The starting design is an antibody Fv, with a heavy chain (HC) and a light chain (LC), that sits on the N-terminal region and neighbouring helices of bacterial large ribosomal subunit protein uL29. Structures and binding effects alike are computed here rather than observed.

Target: MPRKSQLWGLGAEELKGMEADLRRELFNLRCQKATGQIQNPLRLRTARRELSRVITIREQKEATERDSDGR

Starting design: VH: EVQLVQSGAEVKKPGESLRISCKGSGYTFANHFIEWVRQMPGKGLEWMGDIFPRDGDTNYSPSFQGHVTISADKSISTAYLQWSSLKASDTAMYYCARYSNVLPGTFDYWGQGTLVTVSS VL: DIVMTQTPLSLPVTPGEPASISCKSSQSLYHKYSGKDYLTWYLQKPGQSPQLLIYWASNRASGVPDRFSGSGSGTDFTLKISRVEAEDVGVYYCQNDRYEHVTFGQGTKLEIK

A model of the two together, with the target as the first chain:
Amino acid sequence: MPRKSQLWGLGAEELKGMEADLRRELFNLRCQKATGQIQNPLRLRTARRELSRVITIREQKEATERDSDGR
Amino acid sequence: EVQLVQSGAEVKKPGESLRISCKGSGYTFANHFIEWVRQMPGKGLEWMGDIFPRDGDTNYSPSFQGHVTISADKSISTAYLQWSSLKASDTAMYYCARYSNVLPGTFDYWGQGTLVTVSS
Amino acid sequence: DIVMTQTPLSLPVTPGEPASISCKSSQSLYHKYSGKDYLTWYLQKPGQSPQLLIYWASNRASGVPDRFSGSGSGTDFTLKISRVEAEDVGVYYCQNDRYEHVTFGQGTKLEIK
Repeated sequence: MPRKSQLWGLGAEELKGMEADLRRELFNLRCQKATGQIQNPLRLRTARRELSRVITIREQKEATERDSDGR
Repeated sequence: EVQLVQSGAEVKKPGESLRISCKGSGYTFANHFIEWVRQMPGKGLEWMGDIFPRDGDTNYSPSFQGHVTISADKSISTAYLQWSSLKASDTAMYYCARYSNVLPGTFDYWGQGTLVTVSS
Repeated sequence: DIVMTQTPLSLPVTPGEPASISCKSSQSLYHKYSGKDYLTWYLQKPGQSPQLLIYWASNRASGVPDRFSGSGSGTDFTLKISRVEAEDVGVYYCQNDRYEHVTFGQGTKLEIK
């Protein structure tokens, strides 16, 4: 899982790309679990945690940018 | 101009507590992660952990988790590194550094270092 | 954690001659979303704090002379000095910040012989 500081350094488009990829991965993992094909069940948990972190960072960056622009 | 100014050298005995500081100026302190790095005498650099002063969120190296506490007071633009009970093996130079918001992956400014000596 | 291996650990150099330092990581430092390798070089001159030298594997930081260059990608990185000067003496560190924890190479001590 990447550091919060590393995610903080990414732009909005990069963060949205990460979010989309993680949602796609989570969908695929849920399908694999439902069919008994899942190879790494721990990845389901860690991917969910990563997605939550990416969303939180994006929201925090948006709030910080609004505060700066609010002057 | 961006500056990180650390507290002065410390001479302590094993078992004593200590808090050292890192004060940032010339930028919006709350919006940059502060990194702590240890350098034992004659040795290389070791990352200890970081803090985001805006919300106080910390991340520790596994080697230092539970051994030090990182904190910050954004109202005075200061980050802290703290031990509740020092050991002789804590003798080292301690640096704070600022994480770059425009060059992710880099520590762009470093404090001058705080020498901590722990001996009986 | 990612192991960063520097070679050589000691580098005596005659002034005016080139120098080369290798840094290898146990895993790729490429970040697909930023398109960068999160490999940084620092110089710690005697008695001083480390200072930023090269970022994203190959970009010189502000104020760094053009005799310094970085190259490589993925797991293999190189720092080169085209002509070593007396002021280049110190310890060079590579740094990984691609994953959850920051790790440094052991350091390469550059000395004038």

Numbering runs sequentially along each chain, and residues without an HC or LC label belong to the target. Arg3 forms salt bridges with HC Glu35, HC Asp50 and LC Asp97, as Lys4 does with HC Asp55 and HC Asp57. Aromatic side chains surround Ser5, Gln6 and Trp8, while CDR-L1 reaches Gly17, Met18 and Asp21. Each new design is compared with the working design, the best so far, which is initially this one.

Problem. Is the HC R54E design predicted to bind more tightly than the working design?

Solution. No, less tightly. In CDR-H2, HC Arg54 hydrogen-bonds to Thr64 and forms a salt bridge with Asp67. Glutamate does neither and only grazes Gln60, while HC Tyr99 and LC His31 lose contacts with Gln6. A negative charge probably suits the neighbourhood of Asp67 poorly. The substitution is dropped.

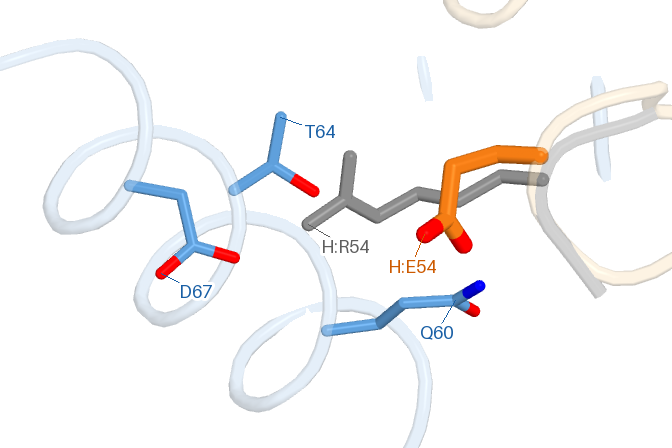
HC R54E, with the old side chain in gray, the new one in orange, and target Gln60, Thr64 and Asp67 in blue. Dashes in these pictures mark polar contacts in a single prediction; the text counts only contacts that most of the models share.

Problem. Suppose LC Y99L is introduced. What happens to predicted binding?

Solution. Probably little change. Tyrosine and leucine at this CDR-L3 position both just brush Met1, Pro2, Arg3 and Gln6, so the ring appears dispensable. The working design stays.

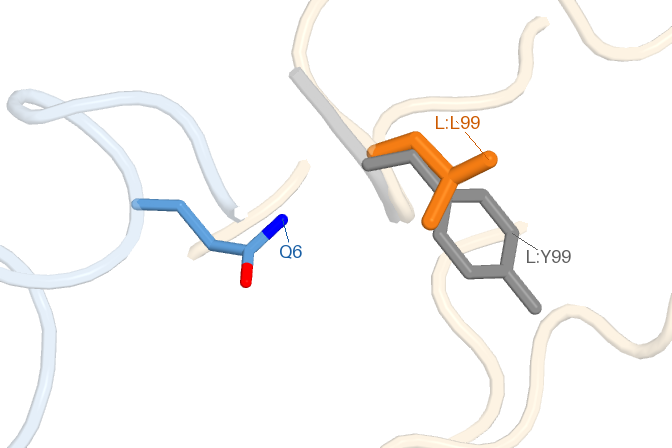
LC Y99L beside target Gln6.

Problem. Is the HC N31S design expected to keep, gain or lose binding?

Solution. It likely keeps it. HC Asn31, in CDR-H1, only skims Trp8 and Thr64, and the shorter serine skims Trp8 alone. There seems little to lose here, and asparagine remains.

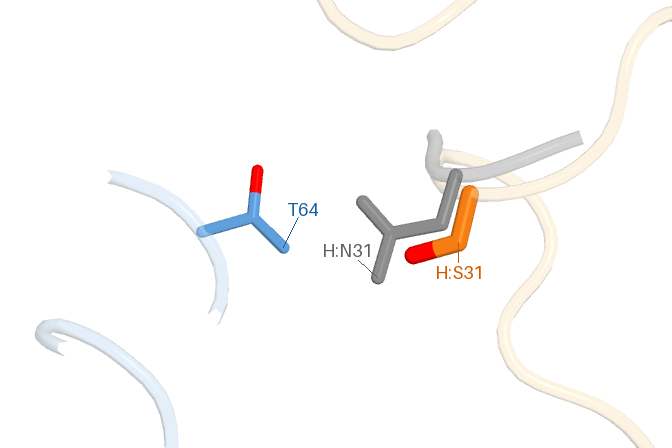
HC N31S near target Thr64.

Problem. Does LC D97E tighten predicted binding?

Solution. No, it stays about the same. In CDR-L3, either acid forms a salt bridge with Arg3 and a backbone hydrogen bond with Gln6. The longer glutamate also rests against Arg3, but the shared charge is plausibly what matters. Aspartate is retained.

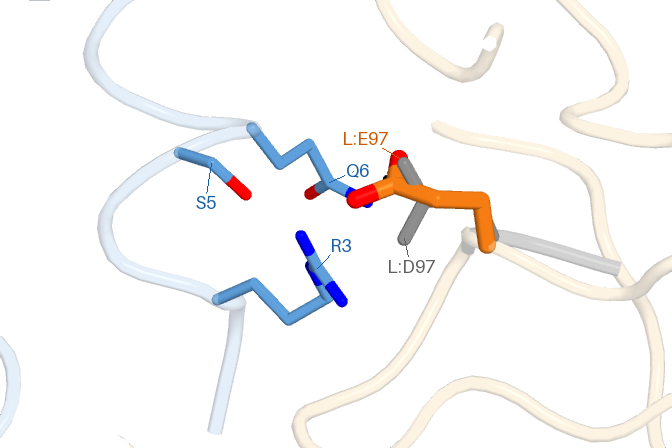
LC D97E with target Arg3, Ser5 and Gln6.

Problem. Suppose HC N31K is made. How does modelled binding respond?

Solution. Hardly at all. Lysine trades asparagine's faint contacts for a hydrogen bond to Ser68, while HC Tyr99 loses its packing against Gln6. A bond made by a flexible side chain at the periphery may be worth little. The substitution is set aside.

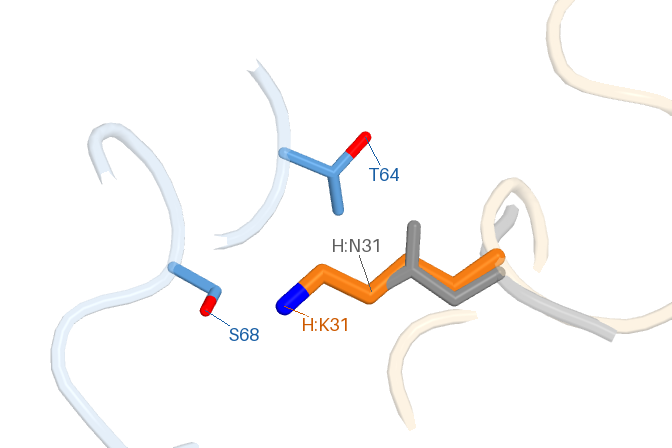
HC N31K with target Thr64 and Ser68.

Problem. Should the LC R98Y design be expected to keep, gain or lose binding?

Solution. It should keep it. The backbone hydrogen bond between this CDR-L3 position and Gln6 survives the swap. LC Asp97 gains contacts with Gln6 and LC Tyr99 settles against Met1, without evident benefit. The working design is unchanged.

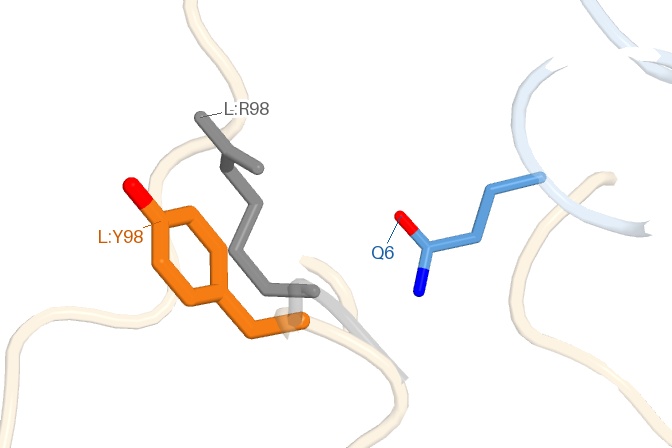
LC R98Y beside target Gln6.

Problem. Is the HC F107S design modelled to bind more tightly?

Solution. No, about as tightly. HC Phe107, in CDR-H3, only grazes Arg3, and serine makes no lasting target contact. Gln6 gains a backbone hydrogen bond with LC Tyr99 but loses contacts with HC Tyr99 and LC His31. The ring seems to offer the target little, though it stays in the working design.

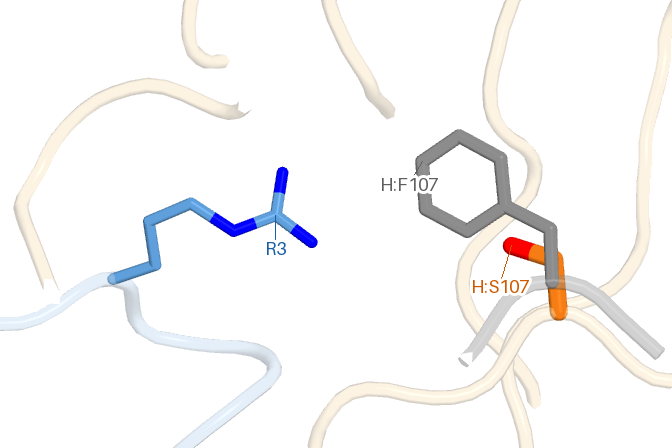
HC F107S near target Arg3.

Problem. Suppose HC Y99Q is introduced. What is the predicted effect on binding?

Solution. Very little. In CDR-H3, HC Tyr99 lies against Ser5 and Gln6. Glutamine gives up Gln6 but stays against Ser5 and hydrogen-bonds to it, perhaps offsetting the lost ring. It is not carried forward.

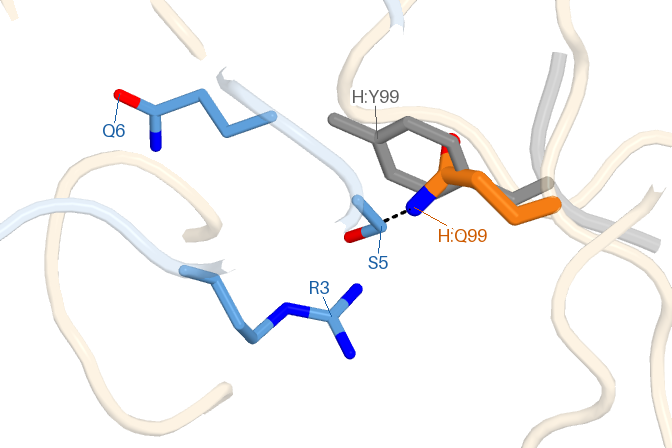
HC Y99Q with target Arg3, Ser5 and Gln6.

Problem. Does the LC Y33F design keep, gain or lose predicted binding?

Solution. It likely keeps it. Removing the hydroxyl in CDR-L1 costs a hydrogen bond to Asp21, and LC His31 slips off Leu10. The ring still covers Gly17, Met18 and Asp21, which suggests that this packing counts for more than the bond. Tyrosine stays.

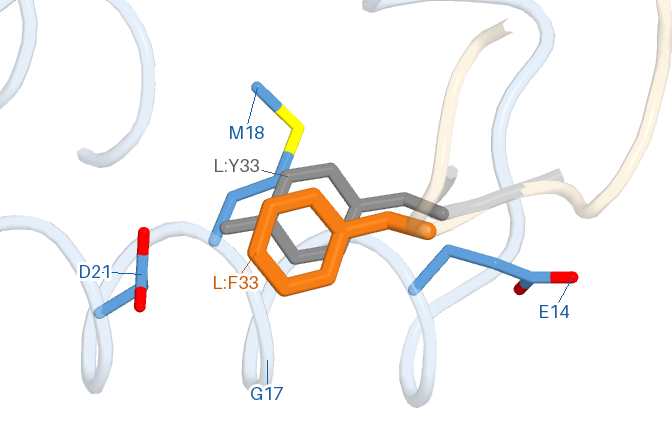
LC Y33F with target Glu14, Gly17, Met18 and Asp21.

Problem. Is the LC H31F design predicted to bind more tightly than the working design?

Solution. Yes, more tightly. In CDR-L1, LC His31 hydrogen-bonds to Gln6 and lies against Gln6 and Leu10. Phenylalanine instead nestles against Pro2 and Leu10, nonpolar neighbours that probably suit it better. Gln6 loses contacts with HC Tyr99 and the LC Arg98 backbone, but gains a hydrogen bond with LC Asp97 and a backbone one with LC Tyr99. This becomes the working design.

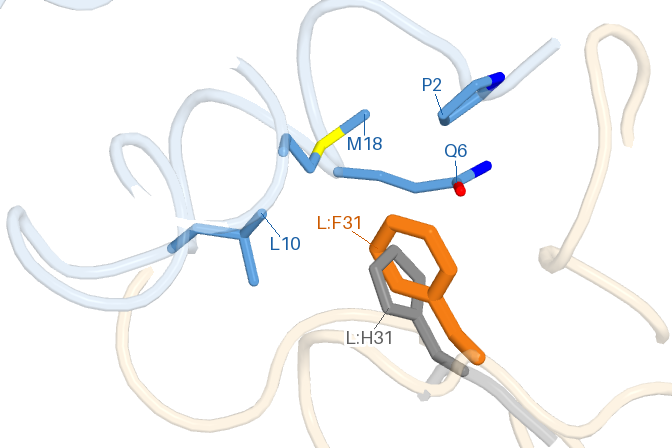
LC H31F with target Pro2, Gln6, Leu10 and Met18.

Problem. Suppose HC Y99F is added. What happens to predicted binding?

Solution. It likely improves. HC Tyr99 now rests against Ser5 alone, whereas phenylalanine reaches Gln6 too. LC Tyr99 gains a backbone-to-backbone hydrogen bond with Arg3, and LC Glu100 a salt bridge with Arg53. Contacts from HC Phe33 to Trp8, HC Trp47 to Arg3 and HC Arg54 to Thr64 are lost. Shedding the hydroxyl may let the ring seat better, although the wider rearrangement could also contribute. The working design now carries LC H31F and HC Y99F.

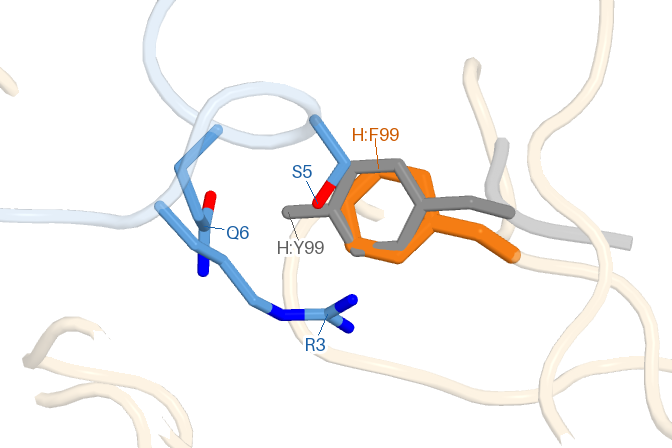
HC Y99F with target Arg3, Ser5 and Gln6.

Problem. Is the HC F99G design expected to keep, gain or lose binding?

Solution. It likely loses binding. Glycine has no side chain to replace the ring against Ser5 and Gln6. The LC Lys32 salt bridge to Asp21, the LC Tyr33 contact with Gly17 and the LC Tyr99 backbone bond to Arg3 also disappear. New contacts with Gln60, Trp8 and Leu10 apparently cannot compensate. Since glutamine was tolerated earlier, the trouble is probably an emptied space or a looser loop. Phenylalanine stays.

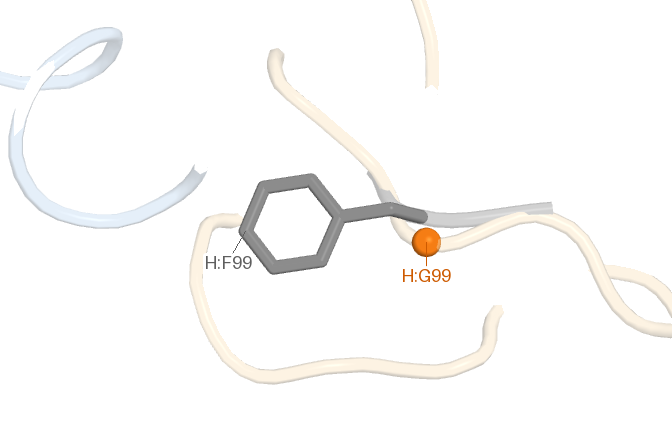
HC F99G, with the old binder laid onto the new pose and no target residue close enough to be drawn.

Problem. Does the HC R54Y design bind more tightly in the model?

Solution. No, about as tightly. HC Arg54 now only brushes Thr64, and tyrosine brushes Thr64 and Asp67. Unlike the earlier glutamate, it has no steady contacts to sacrifice and brings no negative charge, which may explain the difference. Arginine is retained.

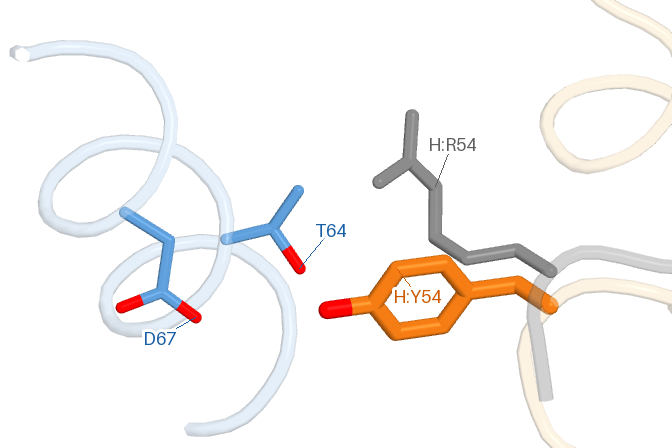
HC R54Y with target Thr64 and Asp67.

Problem. Suppose LC Y99P is introduced. How does predicted binding change?

Solution. It probably weakens. The position keeps its backbone bond with Arg3, but neighbouring LC Glu100 loses its links to Met1 and Arg53, and LC Val102 leaves Arg3. This seems to outweigh the heavy chain's regained contacts with Trp8, Gly9 and Thr64. Proline restricts the backbone as leucine does not, and may distort CDR-L3. It is dropped.

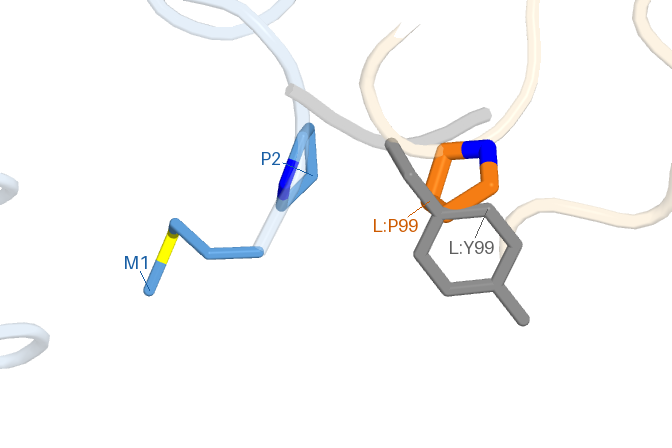
LC Y99P with target Met1 and Pro2.

Problem. Would the LC E100Q design be expected to keep, gain or lose binding?

Solution. It would likely keep it. In CDR-L3, LC Glu100 has a backbone-to-backbone bond with Met1 and a salt bridge with Arg53. Neutral glutamine gives up the bridge and hydrogen-bonds to the backbone of Met1 and Pro2, apparently an even trade. Glutamate stays.

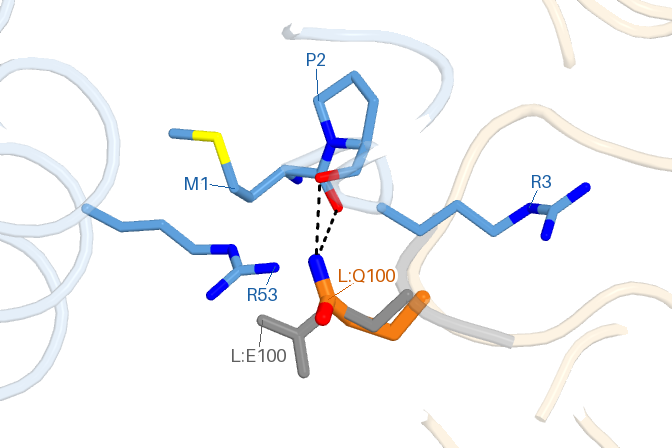
LC E100Q with target Met1, Pro2, Arg3 and Arg53.

Problem. Is the LC Y99F design predicted to bind more tightly than the working design?

Solution. No, about as tightly. Phenylalanine preserves the backbone-to-backbone bond with Arg3. Together with the leucine and proline designs, this suggests that backbone shape matters more here than the side chain. The working design stands.

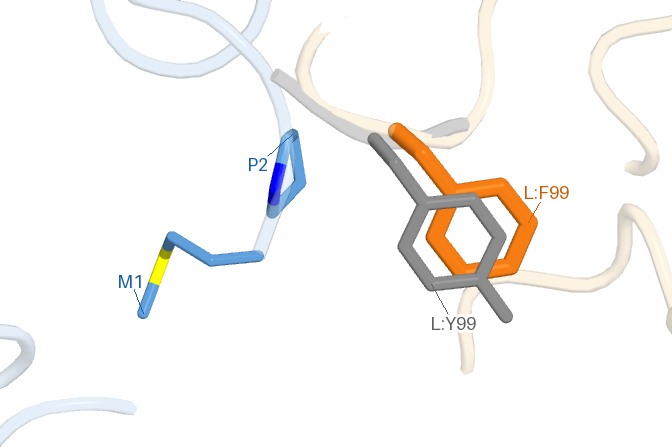
LC Y99F with target Met1 and Pro2.

The best design overall carries LC H31F and HC Y99F. It is predicted to bind far better than the starting design, with moderate confidence in the modelled interface.

Final design: VH: EVQLVQSGAEVKKPGESLRISCKGSGYTFANHFIEWVRQMPGKGLEWMGDIFPRDGDTNYSPSFQGHVTISADKSISTAYLQWSSLKASDTAMYYCARFSNVLPGTFDYWGQGTLVTVSS VL: DIVMTQTPLSLPVTPGEPASISCKSSQSLYFKYSGKDYLTWYLQKPGQSPQLLIYWASNRASGVPDRFSGSGSGTDFTLKISRVEAEDVGVYYCQNDRYEHVTFGQGTKLEIK

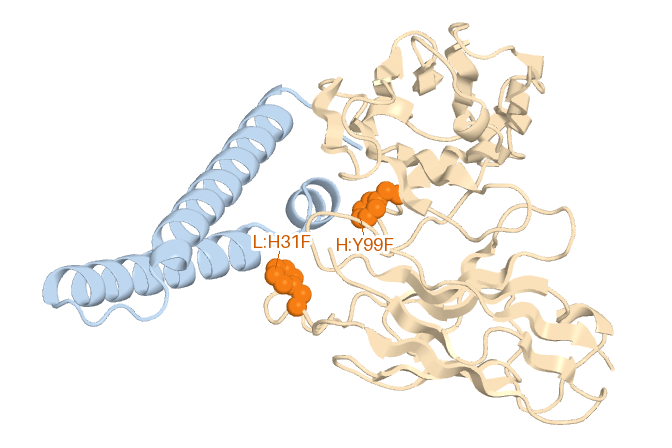
The final complex, with the target in pale blue, the binder in pale orange, and side chains that differ from the start as orange spheres.

The predictions favor a binder that meets the target's basic N-terminus with acids: HC Glu35, HC Asp50 and LC Asp97 around Arg3, and HC Asp55 and HC Asp57 around Lys4. Of these, only LC Asp97 is varied, and glutamate serves equally there.

Alongside the acids, the predictions favor nonpolar rings, with LC Phe31 against Pro2, Leu10 and Met18, and HC Phe99 against Ser5 and Gln6. LC Tyr33 covers the helix from Gly17 to Asp21 and needs no hydroxyl to do so. HC Phe33, HC Phe52, LC Tyr38 and LC Val102 add further packing, and LC Lys32 pairs with Asp21, though none of these is varied. CDR-L3 holds Met1, Arg3 and Gln6 through backbone bonds and tolerates several side-chain swaps.

The substitutions to avoid, according to the predictions, are glycine at HC position 99, proline at LC position 99, and glutamate at HC position 54, near the target's Asp67.